# Side-chain substitutions in a minibinder against a DUF6194 protein

The DUF6194 domain-containing protein of *Pseudonocardia alni* presented a chemically mixed site, in which an exposed strand edge and aromatic side chains lay among charged groups. A binder had to cover the nonpolar surface while replacing the water it displaced from polar atoms. All structures and outcomes below came from a structure prediction model, and real binding may differ.

Target sequence: MLTCRQGWATVVRSDVNDTASDLDRPGAFRLNIGLPTARYRELFPTDPGIDPTTRDVLFPHPVHAAHRWVAVVQPDTTWPRVRELLDDAYDFAVRKHDNAIRRVHRMS

Starting 86-residue binder: MKTLEDIKEEEINGNKGKPIFMIFEYGDEYLFLLMRAGDSFYLYSFRKDSLSKNGSFVAESMVPLSSTDDEDVKKEAEEEILKILQ

A model of the two together, with the target as the first chain:
């Protein structure tokens, strides 16, 4: 279980402060995933130009793509790929957390 | 006391025998996604980030479930949710 402040995935269910994906639709949610740079570049070597309101399509996060976040609205057929990305994001976040703990212990 | 009656459920994309996604919500504090991958099911737990400006739920855990039947897995997910909420 990851305990650091840096998230590895988030879910947004409404347009209250994030209107990029038109989430004011029944059952809508956007899953956001923080990826390692290499994986992000494999998915999006160039800007794909994907409309972030599109369901069941992976796209660069509308705001946090510079931090290698990707997003998908209501994954369905994309779910097997999304599951792999969630695993990658979790492993990446765990590795960063472990490195931070080791650095703190070495500095004491 | 937290009970199953306090949890809102919503089935997502589940009409045609495709991956069944269910959302469980406990108030504005927790969100859970029940996701199918092949013959396996996974429960992802998200907690509301009180510091978030967009009201996002931040991932806390993923638990693989043992059930392979859609009806049984929902019961297993509900039991796991109650453990998390305790």

Each variant was compared with its parent, the best design at that point. Substitutions always refer to the binder.

## L33M

L33, in strand 3, only grazed target V11 and F29. Our model estimated that L33M diminished binding, and it was discarded. Methionine reached target W79, but the binder settled differently and its R36 lost a backbone hydrogen bond to that tryptophan. The longer side chain may have fitted only by displacing the binder.

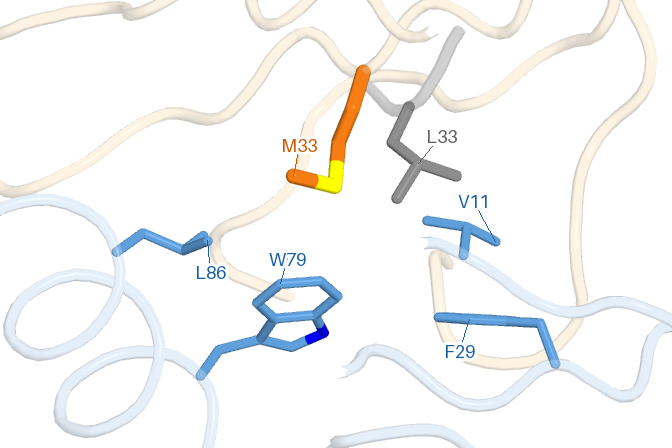
L33M near target V11, F29, W79 and L86, with the old side chain gray, the new one orange and target residues blue. Only one of the repeated predictions is pictured each time, with dashes for its possible hydrogen bonds; a bond that most other predictions lack is treated as absent in the text.

## E9F and E11F

Neither glutamate, both in strand 1, touched the target consistently. The variant was predicted to bind less tightly and was dropped. The phenylalanines found no partner either, and although binder I20 gained contact with target W79, the contacts did not explain the decline.

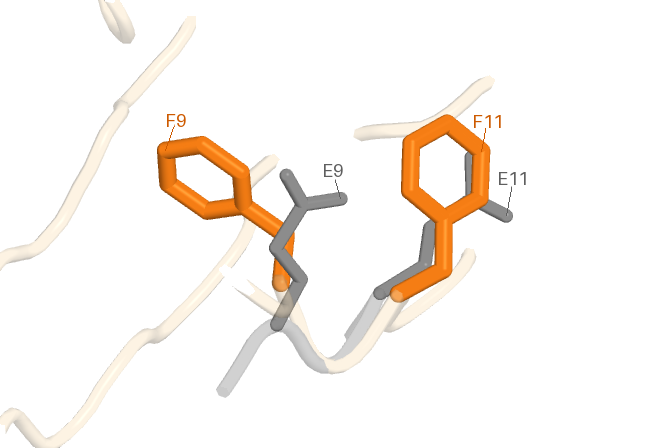
E9F and E11F, with no target residue close enough to draw.

## V58P

V58, in strand 5, brushed target G7, A9 and T10. In the prediction, V58P seemed inconsequential for binding, so the parent stayed. Proline still skimmed A9 and T10. It lacks an amide hydrogen, but the backbone bonds to the target came from the flanking binder residues F57 and A59, which probably explained the tolerance.

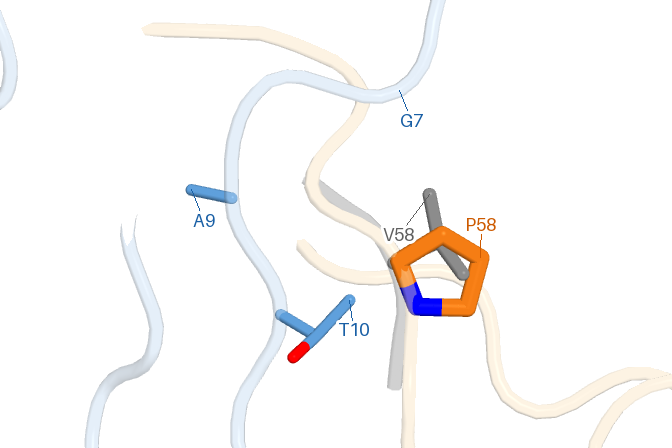
V58P beside target G7, A9 and T10.

## R36W and F46N

R36, in strand 3, made a backbone hydrogen bond to target W79, while F46, in strand 4, covered target A9, T10, V11 and L31. Our model estimated that the pair greatly diminished binding, and it was rejected. No reliable arrangement of the complex emerged. Putting a small polar amide on a largely hydrophobic patch was a plausible cause, though R36W could also have been responsible.

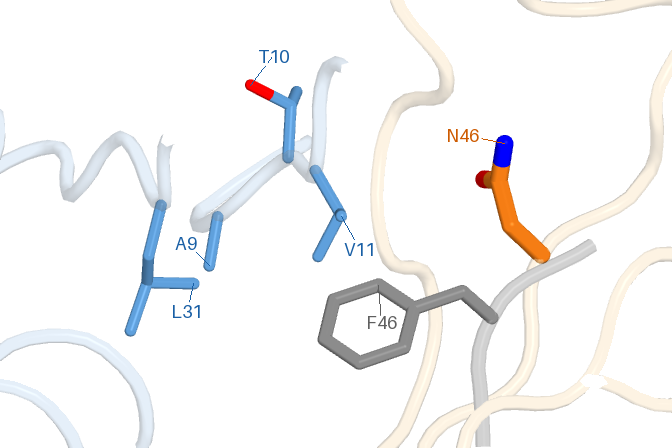
F46N with target A9, T10, V11 and L31.

## K18H and E60K

K18, in a loop, lightly touched target D76, and E60, in strand 5, had no lasting contact. The variant was expected to bind about as tightly as its parent and was not adopted. Neither new residue engaged the target, suggesting that these positions contributed little in this parent.

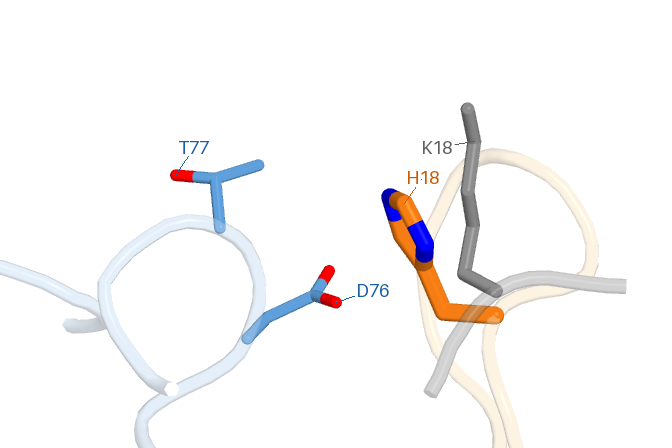
K18H near target D76 and T77.

## K53S

The loop residue K53 hydrogen-bonded through its backbone to target N17. K53S appeared favorable to predicted binding, and the variant became the parent. Serine preserved that bond, while neighboring binder N54 now rested against target D18 and hydrogen-bonded to it. The shorter side chain may have let the loop settle closer.

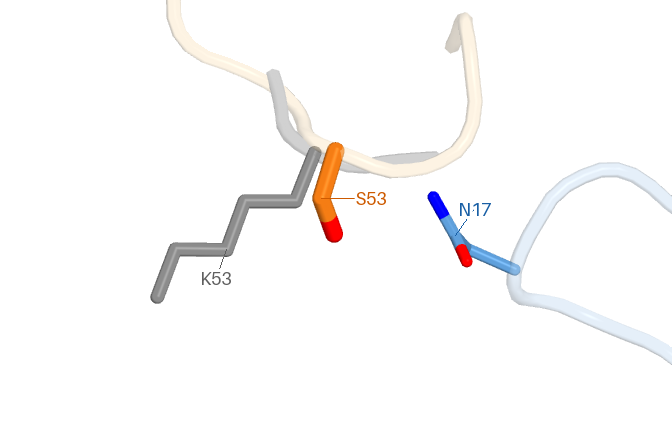
K53S beside target N17.

## E25G and S53A

E25, in strand 2, formed a salt bridge with target R13, and S53 held the backbone bond to target N17. Our model estimated that these substitutions sharply diminished binding, and neither was kept. Both interactions vanished, as did hydrogen bonds from binder E10 to target G27 and binder N54 to target D18. Glycine removed a counter-charge and may have loosened the strand, but its effect could not be separated from alanine's.

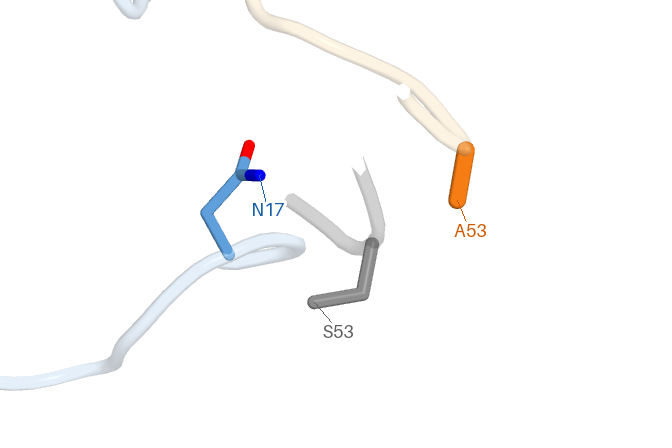
S53A beside target N17.

## G55S

G55, in the same loop as S53, made only glancing contact with target V11. By the prediction, G55S probably left the binder holding less tightly, and glycine was retained. Serine brushed target V11 and N17, but binder N54 lost its hold on target D18. The loop may have needed a backbone conformation that glycine adopts more easily.

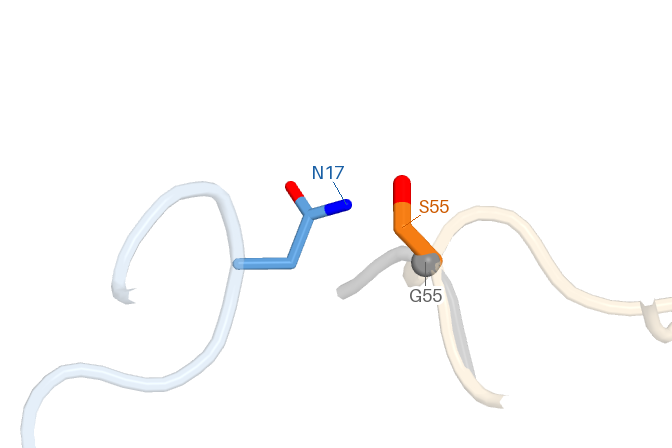
G55S near target N17.

## F21T and S61P

F21, in strand 2, lay against target F29, and S61, in strand 5, grazed target W8. The pair seemed unfavorable to computed binding and was set aside. Threonine lost the aromatic contact, proline only skimmed target Y90, and the binder moved, giving up hydrogen bonds to target G27 and D18. Either the missing ring or the constrained backbone could have caused this.

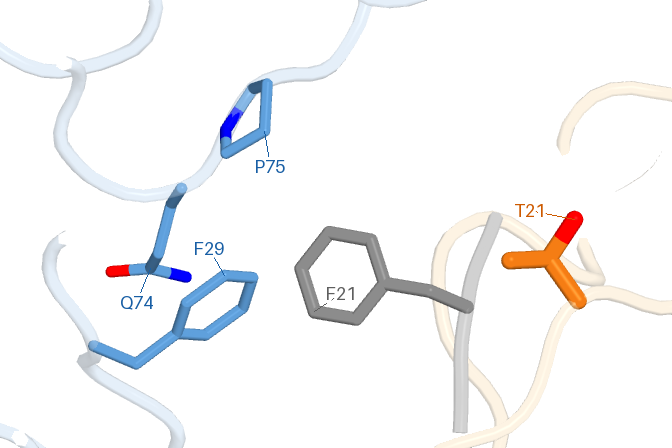
F21T with target F29, Q74 and P75.

## M35E and M62R

M35, in strand 3, rested on target W79, and M62, in strand 5, lay at the fringe of target D87. Our model estimated that the pair boosted binding, and both substitutions entered the parent. E35 stayed against W79, hydrogen-bonded to it and formed a salt bridge with target R83. R62 paired with D87, despite approaching the like charge of R83.

Elsewhere, binder N13 gained hydrogen bonds to target Q74 and P75, while the bond from binder R36 to W79 was lost. Matching the charges on this helical face probably helped, though this variant alone could not apportion the credit.

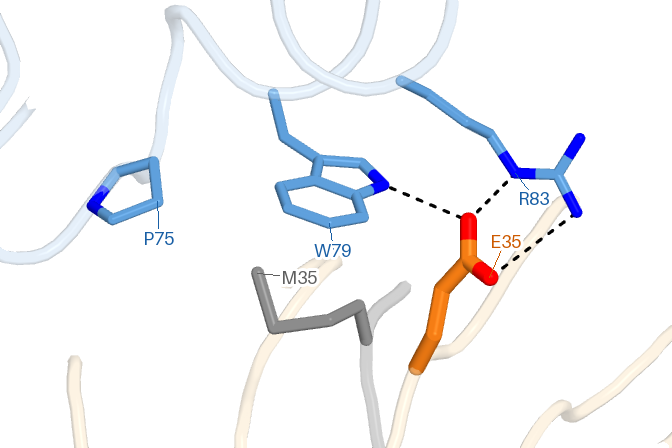
M35E with target P75, W79 and R83.

## E11F

E11, in strand 1, had no stable partner on the target. With E11F alone, the binder was predicted to hold far less tightly, and the parent was retained. Phenylalanine also made no contact. Binder Y44 and F46 gained nonpolar contacts, but hydrogen bonds from binder E10 to target G27 and binder N13 to target Q74 disappeared. The effect was presumably indirect, perhaps a disturbance of strand 1 and the following loop.

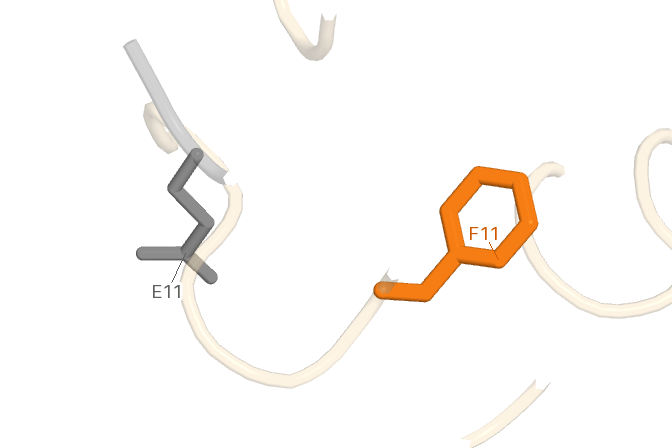
E11F, with the old binder laid onto the new pose and no target residue close enough to draw.

## R62Q

R62 formed a salt bridge with target D87 while lying close to target R83. R62Q appeared unfavorable to modelled binding, so arginine stayed. Glutamine merely grazed R83, removing the repulsion and the salt bridge together. This suggested that attraction to D87 outweighed the cost of the nearby positive charge.

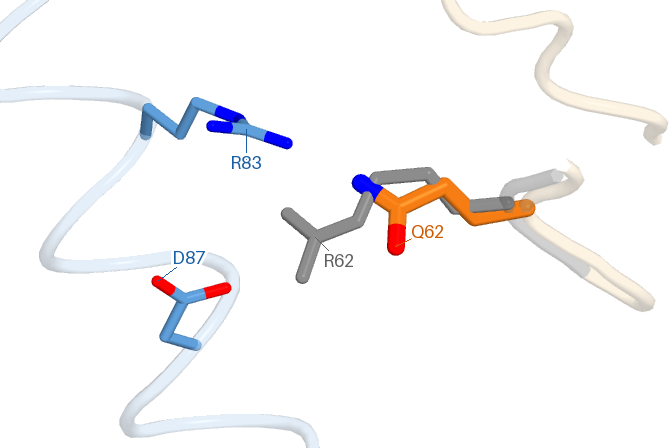
R62Q with target R83 and D87.

## E10D and F46W

E10, in strand 1, paired with target R13 and hydrogen-bonded to the backbone of target G27, while F46 covered target T10, V11 and L31. Our model estimated that the substitutions severely diminished binding, and both were rejected. Aspartate kept the salt bridge but lost G27. Tryptophan covered the same patch plus target A9, yet binder L33 left target F29 and binder N54 left target D18. Shorter reach, extra bulk or both may have been to blame.

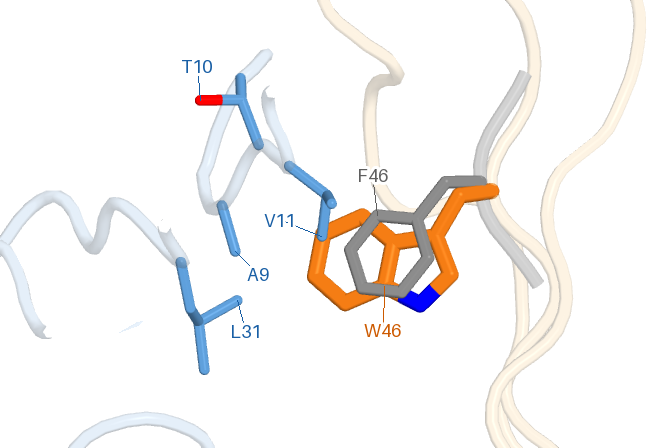
F46W against target A9, T10, V11 and L31.

## E9F and G55S

E9 had no persistent contact, and G55 lightly touched target V11 and N17. Together, E9F and G55S were expected to loosen binding, and they were not carried forward. F9 found no partner and S55 only brushed N17. Contacts around target D76 were rearranged, and binder N13 lost its bonds to target Q74 and P75. The decline matched that seen earlier with G55S alone, leaving the role of E9F uncertain.

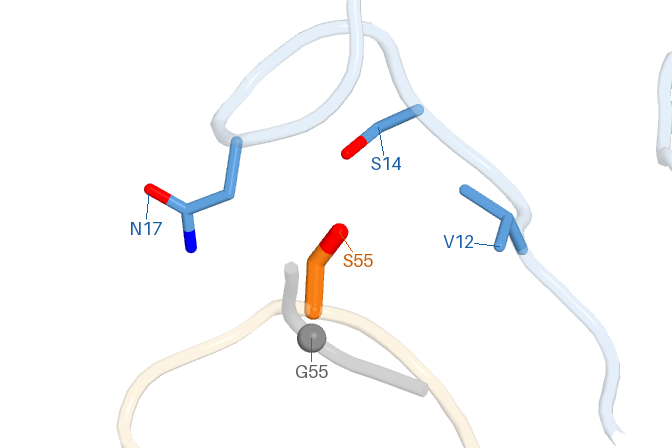
G55S near target V12, S14 and N17.

## F57L

F57, in strand 5, paired backbone to backbone with target V11. F57L seemed unfavorable to predicted binding and was discarded. Leucine preserved the pairing and added contact with V11, but binder N54 exchanged its earlier contacts with target N17 and D18 for a backbone bond to N17. The aromatic ring may have supported the adjacent loop.

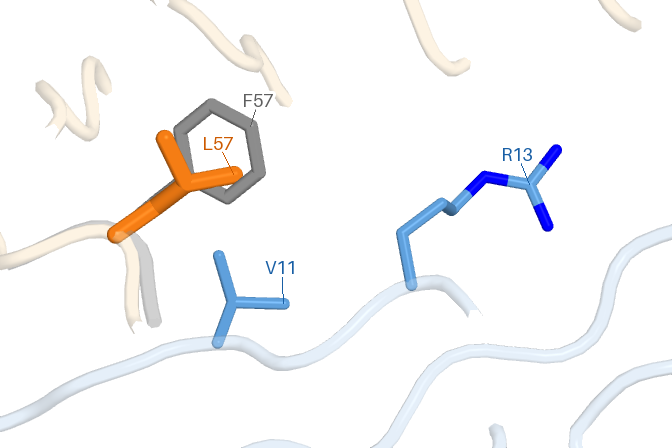
F57L beside target V11 and R13.

## E11F and G55S

In the parent, E11 had no regular contact and G55 skimmed target V11 and N17. Our model estimated that combining these substitutions greatly diminished binding, and the parent stood. F11 remained unpartnered, and S55 grazed target V11, V12 and N17. The binder repositioned, its I12 leaving target G27 and F29 and its N13 losing target Q74. E11F alone had produced a similarly large decline and might have sufficed here.

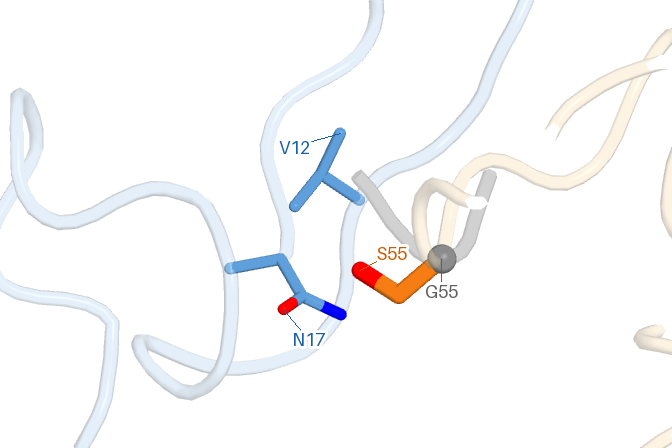
G55S near target V12 and N17.

## What the target favored in a binder

The best design carried K53S, M35E and M62R. It was predicted to bind far better than the starting design, with a confidently modelled interface.

Final sequence: MKTLEDIKEEEINGNKGKPIFMIFEYGDEYLFLLERAGDSFYLYSFRKDSLSSNGSFVAESRVPLSSTDDEDVKKEAEEEILKILQ

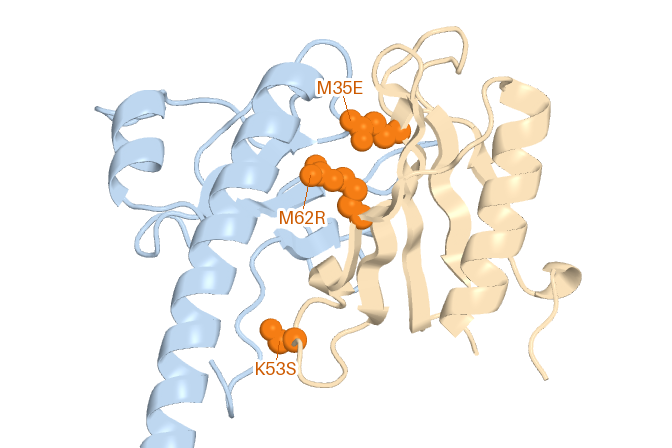
The final complex, with the target pale blue, the binder pale orange and side chains that differ from the start as orange spheres.

The predictions favored a hydrophobic center bordered by matched charges. Binder F57 and A59 paired with the target backbone at V11 and A9, and binder F46 covered the adjoining patch. Binder I12, I20, I23 and L33 supplied aliphatic surface for target F29, while binder P19, I20 and Y44 met target W79. Around these, the favored design placed glutamates at 10 and 25 for target R13, glutamate at 35 for target W79 and R83, and arginine at 62 for target D87. Serine at 53, glycine at 55 and phenylalanine at 57 appeared to help binder N54 reach target D18.

The predictions argued against methionine at 33, serine at 55, leucine at 57, glutamine at 62 and especially phenylalanine at 11, even though that position did not contact the target. Changes at 10, 21, 25, 36, 46 and 61 fared poorly only in pairs, so their individual costs remained unresolved.